A glutamate on a helix of the target, a RelE/StbE family addiction module toxin, sat cradled in the CDR2 loop of the starting nanobody. Nothing here was measured at the bench: both the structures and the effects on binding were computed.

The target sequence was: MLKIKQTSQFKKDLKAAIRQNCDLNILEQVIDKLAKQEPLDKKHRDHALTGKLKKYRECHITSDWLLMYQVKEDVLVLSLARLGSHAKLLGM

The starting nanobody was: QVQLQESGGGLVQPGGSLRLSCAASGFTDKKNSMNWVRQAPGEGREWVSSISFGGAVTYYADSVKGRFTIARDNVKNTLYLLMDSLKSDDTAVYYCARSSLFITLGPEEFDSWGQGTQVTVSS

A model of the two together, with the target as the first chain:
């Protein structure tokens, strides 16, 4: 089971996501599966990112909410990097 | 600053049950997981259980799995530990602790602790 780390930006993103009604039950269940290194259900469309973000993966919590994360297997860490709507994360 | 206060400890026979409570007051704006940690006489602190902020994810130490149940009520800002099938090895001071993390596994990065409540399992 991976140790969970949160970036400072993720903590800010989480606060905003709660105000905007992100589904915490789904988010927590997804993070639990990622920490156990279990495959996500296909509906979460988990995939690696490319280019400058190639260290990161992205999955859908719901259609409006994306979780960006990194698995650091050499130190057994799941790093939660960003959480936000499609427009917020991709329109940056 | 969050303030944490445990209650519900006491003396119980082996095989018995107890429910611990932890009331949180003060600054509660953080969206953090909550934990139970125990310390037996002459020993270090042992992590017991964690629950995520939303309550959807729970973790248990192997020593208590299947016997203890963690729960939380975010409206009342209260954390619970339901302890069943208690054994003498469960004798300890039980602390609630707030994690600095949204989800946690184990005793790392606690930023607030309660005073503790004594649980004694003896015939």
């Amino acid at each position: 089971m991976l140790k969970i780390k949160q970036t400072s930006q993720f903590k800010k993103d989480l606060k905003a996501a709660i105000r905007q009604n992100c589904d915490l039950n789904i988010l927590e269940q997804v993070i639990d599966k990622l920490a156990k290194q279990e495959p996500l259900d296909k509906k979460h469309r988990d995939h690696a990112l490319t280019g400058k973000l190639k260290k990161y993966r992205e999955c859908h919590i719901t259609s409006d909410w994306l979780l960006m994360y990194q698995v650091k297997e050499d130190v057994l860490v799941l790093s939660l990097a960003r959480l936000g709507s499609h427009a917020k994360l991709l329109g940056m | 600053q969050v303030q944490l206060q445990e209650s519900g400890g006491g003396l119980v026979q082996p095989g018995g049950s107890l429910r611990l409570s932890c009331a949180a007051s003060g600054f509660t704006d953080k969206k953090n997981s909550m934990n139970w940690v125990r310390q037996a006489p002459g020993e270090g602190r042992e992590w017991v259980s964690s629950i995520s902020f939303g309550g959807a994810v729970t973790y248990y130490a192997d020593s208590v799995k299947g016997r203890f149940t963690i729960a939380r009520d975010n409206v009342k800002n209260t954390l619970y530990l339901l302890m069943d099938s208690l054994k003498s090895d469960d004798t300890a001071v039980y602390y609630c602790a707030r994690s600095s993390l949204f989800i946690t596994l184990g005793p790392e990065e606690f930023d607030s602790w309660g005073q503790g409540t004594q649980v004694t399992v003896s015939s």

With residues numbered sequentially along each chain, rather than by an antibody scheme, that glutamate was Glu28. Beside it, the nanobody's CDR3 lay against target residues including Ile4, Leu14 and Ile31, while CDR1 reached the target's Ile18. Each mutant was made from the current lead, initially this starting design, and every replacement was in the nanobody.

Gly54→Tyr put a ring on a CDR2 residue whose backbone hydrogen-bonded to the target's Glu28. The predicted effect was negative. The mutant could not be placed reliably on the target, so one can only infer that the turn preferred the small size or flexibility of glycine.

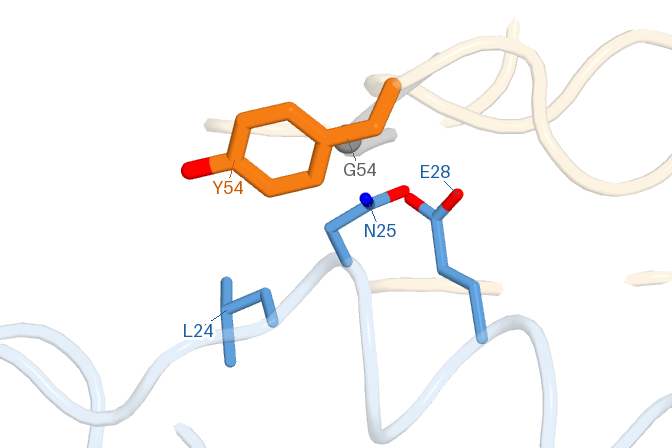
Gly54→Tyr is shown with the old residue in gray, the new one in orange and target Leu24, Asn25 and Glu28 in blue. The close-ups each come from a single predicted structure, whose polar contacts are dashed; the text follows the consensus of the predictions, so the two can differ.

Ser52→Lys replaced a serine that lay against the target's Glu28 and hydrogen-bonded to it. This mutant was far inferior by the score and had no dependable binding pose. Lysine beside glutamate looks attractive on paper, but it was probably too long for a space suited to a short hydroxyl side chain.

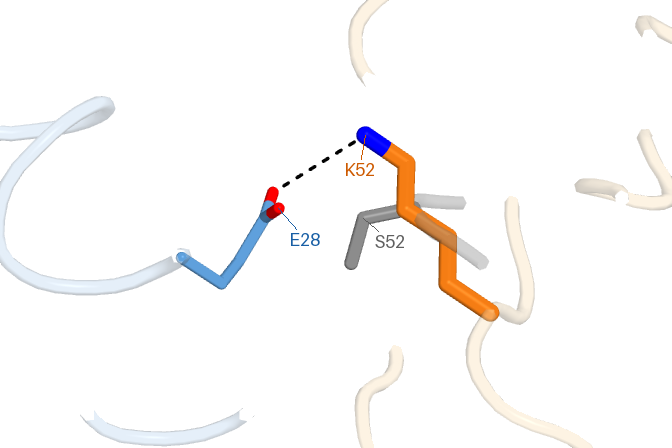
Ser52→Lys is shown beside target Glu28.

Gly55→Leu changed the neighboring glycine of the turn, also bonded through its backbone to the target's Glu28. The modelled interface deteriorated sharply. No convincing arrangement emerged, perhaps because leucine crowded the turn or disfavored a backbone shape that glycine adopts easily.

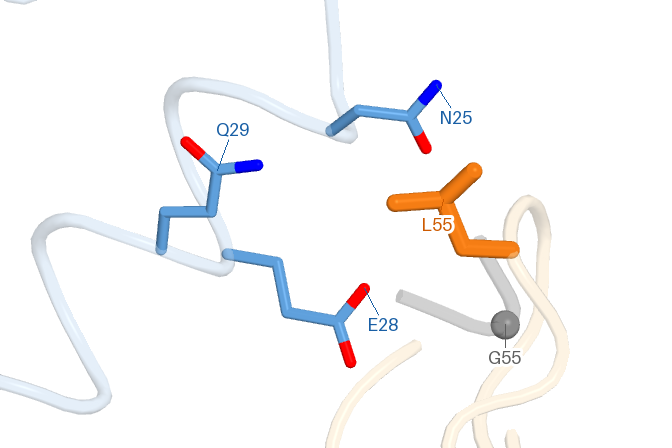
Gly55→Leu appears with target Asn25, Glu28 and Gln29.

In Phe53→Ile, an aromatic ring resting on the target's Leu24 gave way to a branched aliphatic group. The replacement was predicted to destabilize the complex, and the pose became uncertain. Hydrophobicity alone was apparently not enough, and the reach or flat face of the ring may have mattered.

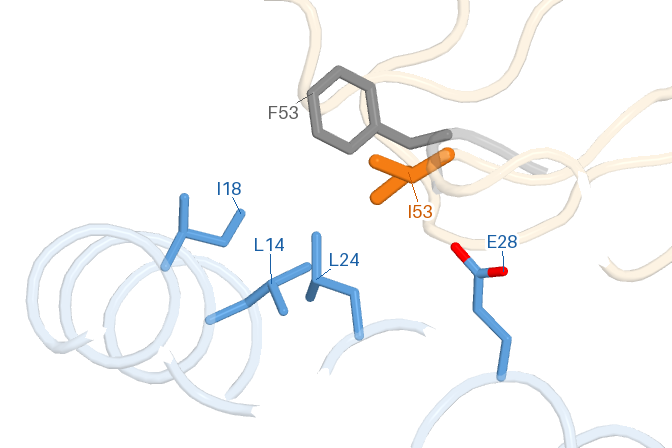
Phe53→Ile is drawn with target Leu14, Ile18, Leu24 and Glu28.

Lys31→Thr shortened a CDR1 side chain that leaned on the target's Ile18. The modelled interface improved, and this mutant became the current lead. Threonine kept that contact, and the nanobody's Phe53 now reached Ile18 too. A compact, uncharged residue plausibly suited this nonpolar spot better and left room for the ring.

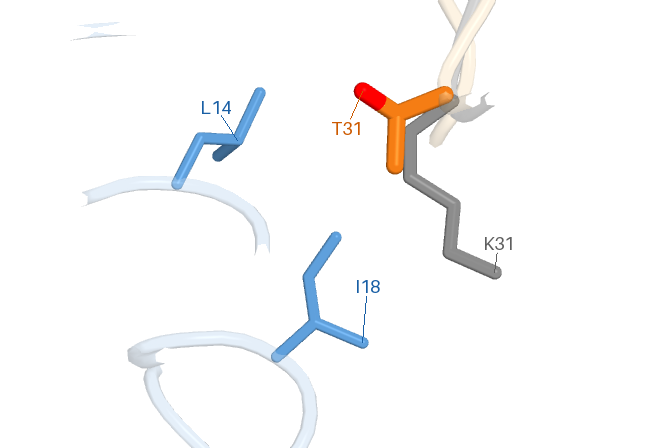
Lys31→Thr is shown with target Leu14 and Ile18.

Leu105→Glu put a charge in CDR3 where leucine had touched the target's Met1, Ile4 and Ala35. By the score, it was inferior to the Thr31 lead. The glutamate formed salt bridges with target Lys3 and Lys5, but the nanobody shifted, gaining contacts with target Ile4 and Asp32 while its Ser52 and Phe53 lost their packing on Glu28 and Ile18, respectively. The ion pairs seemingly did not repay the loss of nonpolar contact and the disturbance to CDR2.

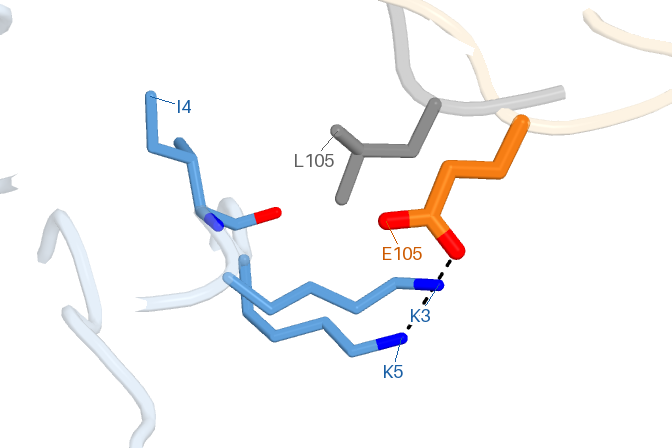
Leu105→Glu is shown with target Lys3, Ile4 and Lys5, the old binder laid onto the new pose.

Lys30→Ser altered a CDR1 residue with no persistent contact with the target. The predicted effect was neutral, and the current lead kept its lysine. Serine did not engage the target either, and a salt bridge that appeared between the nanobody's Glu108 and the target's Lys3 brought no evident net benefit.

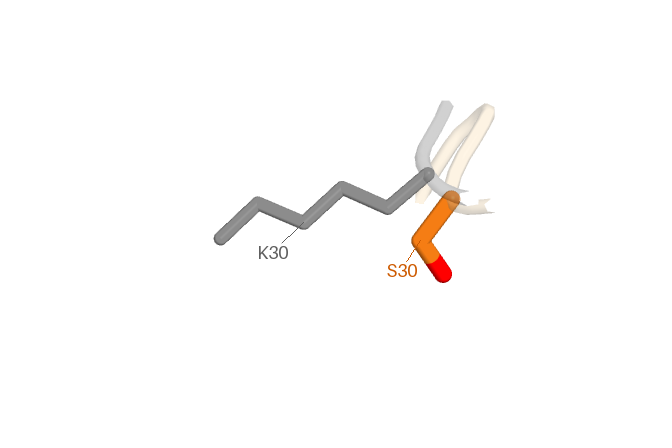
Lys30→Ser is shown with no target residue near enough to draw.

Leu101→Tyr enlarged a CDR3 side chain lying against the target's Gln6. The modelled interface deteriorated. Tyrosine kept Gln6 and added target Lys11, and contacts formed elsewhere with target Met1 and Lys3, although the nanobody's Leu105 came away from Ile4. These exchanges did not clearly explain the result.

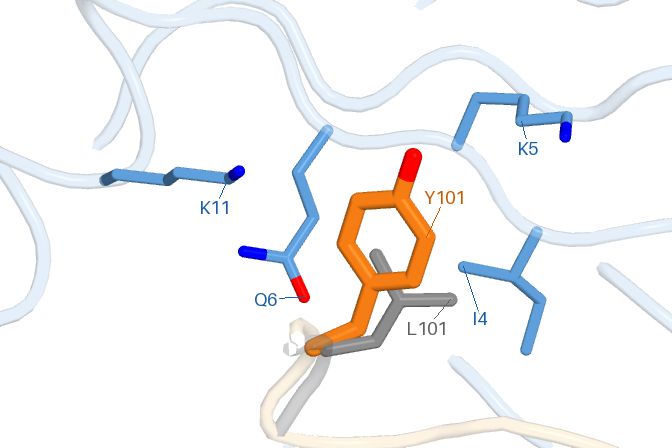
Leu101→Tyr appears with target Ile4, Lys5, Gln6 and Lys11.

Ala56→Pro changed a CDR2 residue that nestled against the target's Asn25 and Glu28, with a backbone hydrogen bond to the latter. The predicted effect was strongly negative, and no reliable pose was found. Proline has no amide hydrogen to offer a carboxylate, and its ring may also have distorted a closely fitted turn.

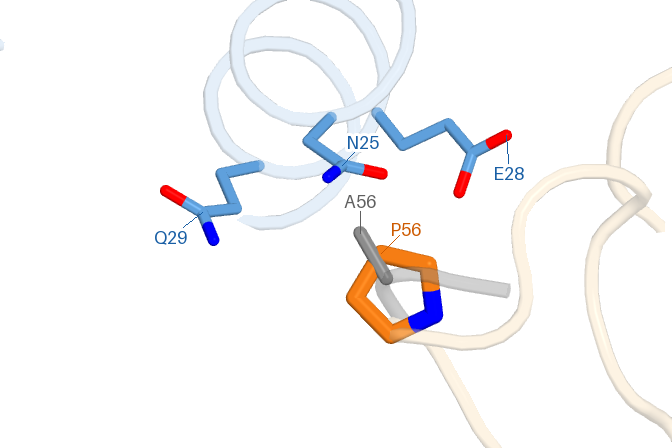
Ala56→Pro is drawn with target Asn25, Glu28 and Gln29.

Phe102→Tyr added a hydroxyl to a CDR3 ring surrounded by the target's Gln6, Phe10, Leu14, Leu27, Glu28 and Ile31, at a position whose backbone also bonded to Gln6. It was predicted to destabilize the complex severely. The tyrosine lay instead against target Lys11, Leu14 and Lys15, and the nanobody's Phe53, Leu101 and Ile103 all lost packing. Most likely the largely nonpolar pocket could not accommodate the hydroxyl, which displaced the whole ring.

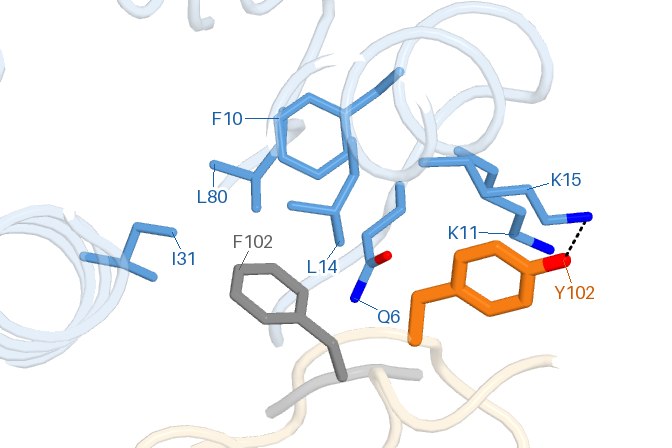
Phe102→Tyr is shown among target Gln6, Phe10, Lys11, Leu14, Lys15, Ile31 and Leu80.

Gly54→Pro revisited a glycine whose backbone bonded to the target's Glu28. The mutant was far inferior by the score, with no trustworthy placement. Proline would remove the amide hydrogen and restrict the backbone; taken with the tyrosine result, this suggested that the turn depended on glycine's conformational freedom.

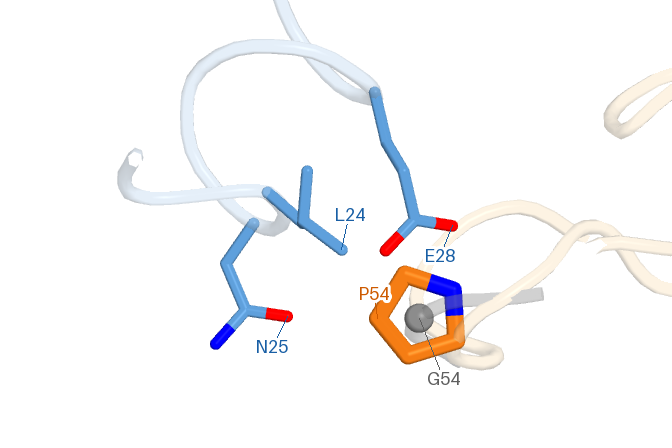
Gly54→Pro appears with target Leu24, Asn25 and Glu28.

Ile103→Pro replaced a CDR3 side chain in contact with the target's Ile4 and Ile31. The modelled interface deteriorated greatly, and the binding geometry was left unresolved. Proline probably sacrificed the packing that linked the target's strand and helix, and it may have bent the backbone next to the nanobody's Phe102.

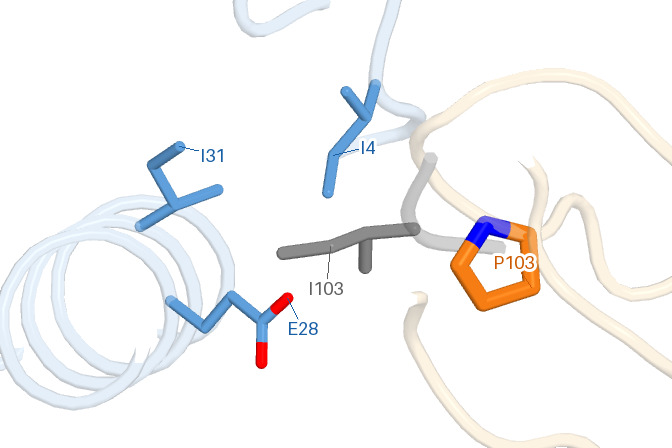
Ile103→Pro is shown with target Ile4, Glu28 and Ile31, the mutant laid onto the earlier design's pose.

Gly106→Asp placed a carboxylate at a CDR3 position that had made no lasting target contact. The predicted effect was positive, and Asp106 joined Thr31 in the current lead. The aspartate formed a salt bridge with the target's Lys3; meanwhile the nanobody's Tyr59 gained target Met1 and its Leu105 lost target Ile4. This position seemed able to supply a complementary charge without giving up a hydrophobic side chain.

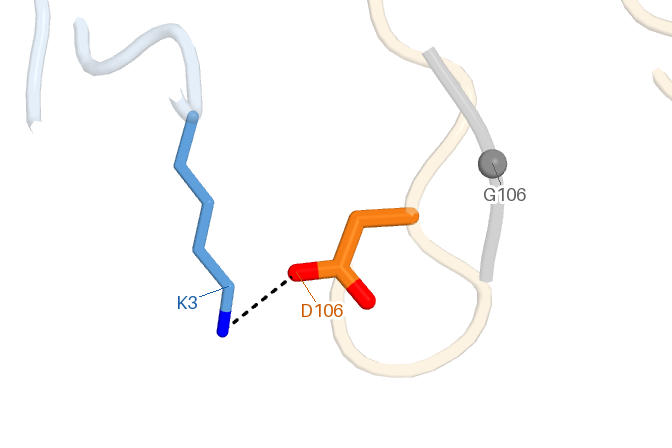
Gly106→Asp is drawn beside target Lys3.

Leu105→Glu was then made in this new background, where the leucine touched only the target's Met1. It was again predicted to destabilize the complex. Glu105 paired with target Lys3, but the pose shifted, and the nanobody's Ser52 and Val57 no longer packed against Glu28. As before, the salt bridge appeared to come at the expense of the fit of CDR2.

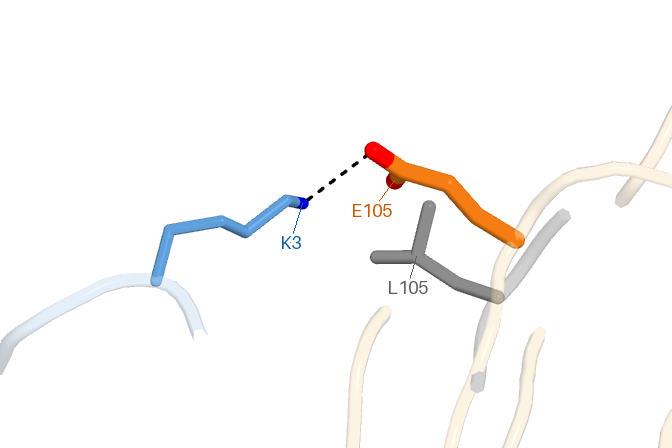
Leu105→Glu is shown with target Lys3, the old binder laid onto the new pose.

Ala56→Asp introduced an acid where alanine touched the target's Asn25 and bonded through its backbone to Glu28. By the score it was far inferior, and it yielded no credible pose. Repulsion from Glu28 was a likely cause, though the added bulk could also have contributed.

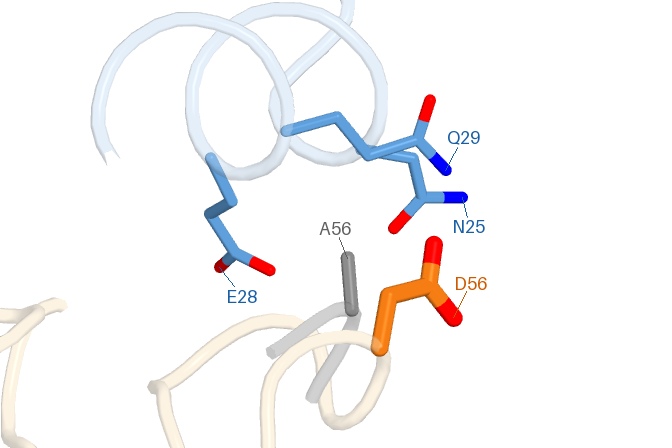
Ala56→Asp appears with target Asn25, Glu28 and Gln29.

Asp29→Phe exchanged a CDR1 acid that only grazed the target's Lys15 for an aromatic residue. The mutant was superior by the score and became the current lead, retaining Thr31 and Asp106. Phe29 itself made no consistent target contact, but the nanobody settled differently: its Thr31 traded target Leu14 for Ile18, its Phe53 gained Leu14, and its Tyr59 hydrogen-bonded to the backbone of target Leu2. Some CDR2 packing on target Asn25 and Glu28 was lost. The benefit was presumably indirect, perhaps through the shape of CDR1.

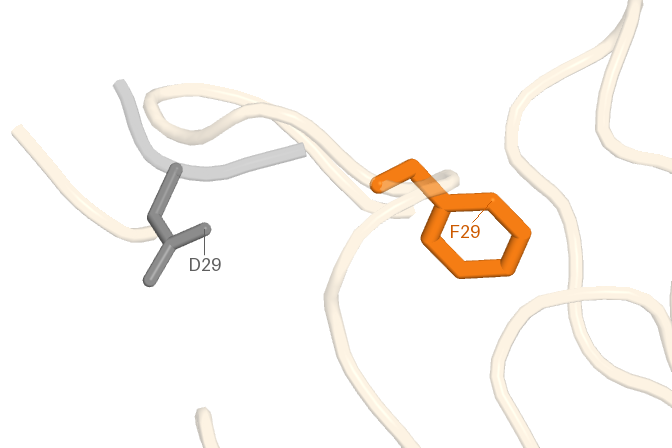
Asp29→Phe is shown with the old binder laid onto the new pose and no target residue near enough to draw.

Leu101→Ser trimmed a side chain that by now rested on the target's Lys11. The predicted effect was negative. Serine merely brushed target Gln6 and Leu14. Since tyrosine had also been unfavorable here, a medium-sized nonpolar residue seemed the best fit.

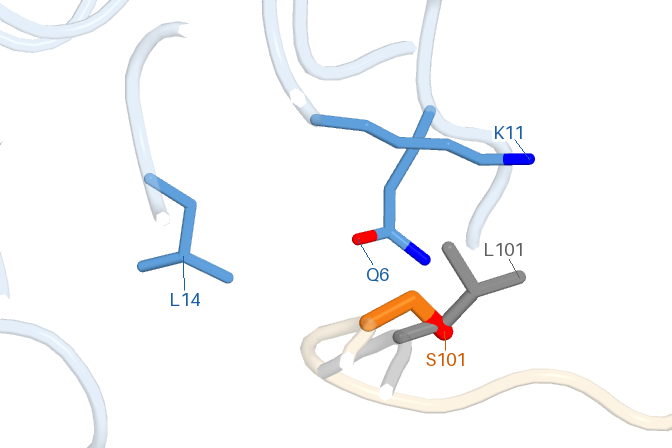
Leu101→Ser is drawn with target Gln6, Lys11 and Leu14.

Ala56→His put an imidazole on the residue that both lay against the target's Glu28 and bonded to it through the backbone. The modelled interface deteriorated badly. Histidine kept those contacts and reached target Asn25, but the pose moved. Despite some new contacts elsewhere, the nanobody's Gly55 lost its bond to Glu28, its Tyr59 lost the bond to Leu2, and its Ile103 left Ile4. Together with proline and aspartate, this suggested that the position had little room for more than a methyl group.

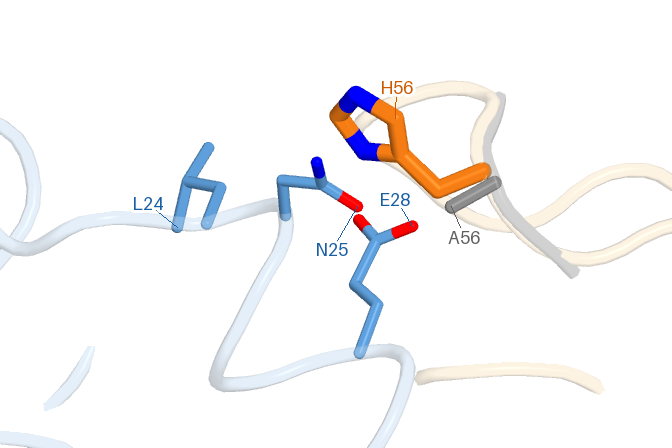
Ala56→His is shown with target Leu24, Asn25 and Glu28, the old binder laid onto the new pose.

The best design of the series was Asp29→Phe + Lys31→Thr + Gly106→Asp, which was far superior to the start by the score and had a confidently predicted interface.

Its sequence was: QVQLQESGGGLVQPGGSLRLSCAASGFTFKTNSMNWVRQAPGEGREWVSSISFGGAVTYYADSVKGRFTIARDNVKNTLYLLMDSLKSDDTAVYYCARSSLFITLDPEEFDSWGQGTQVTVSS

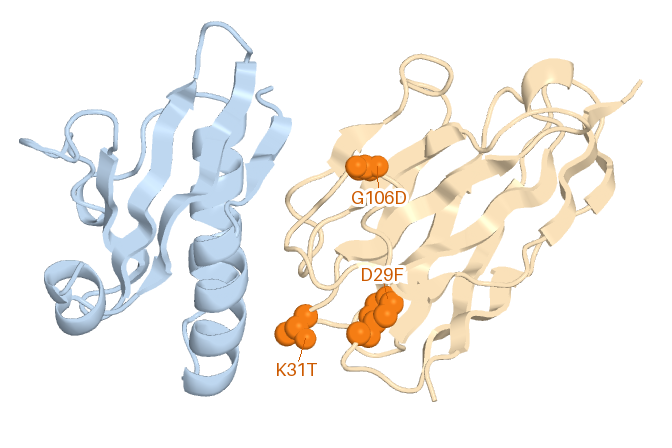
The whole final complex is shown with the target in pale blue, the nanobody in pale orange and the side chains of Phe29, Thr31 and Asp106 as orange spheres.

The predictions favored, above all, a binder that held the target's Glu28 in a compact CDR2 turn and filled the adjacent nonpolar pocket from CDR3. The turn called for a short hydrogen-bonding side chain at Ser52 and the unencumbered backbone of Gly54, Gly55 and Ala56. The pocket and its rim called for the plain aromatic ring of Phe102 against target Ile31 and the aliphatic Ile103 against target Ile4, with both backbones bonded to target Gln6.

Around this core, the predictions preferred an aromatic Phe53 and a compact Thr31 near target Leu14 and Ile18, leucines at binder positions 101 and 105, an acid at 106 facing target Lys3, and phenylalanine over aspartate at 29. The binder's Val57 and Tyr59 also made contact but were never varied. The changes to avoid were added bulk or charge in the turn around Glu28, proline at binder positions 54, 56 or 103, a hydroxyl on the ring at 102, and a salt bridge bought by giving up Leu105.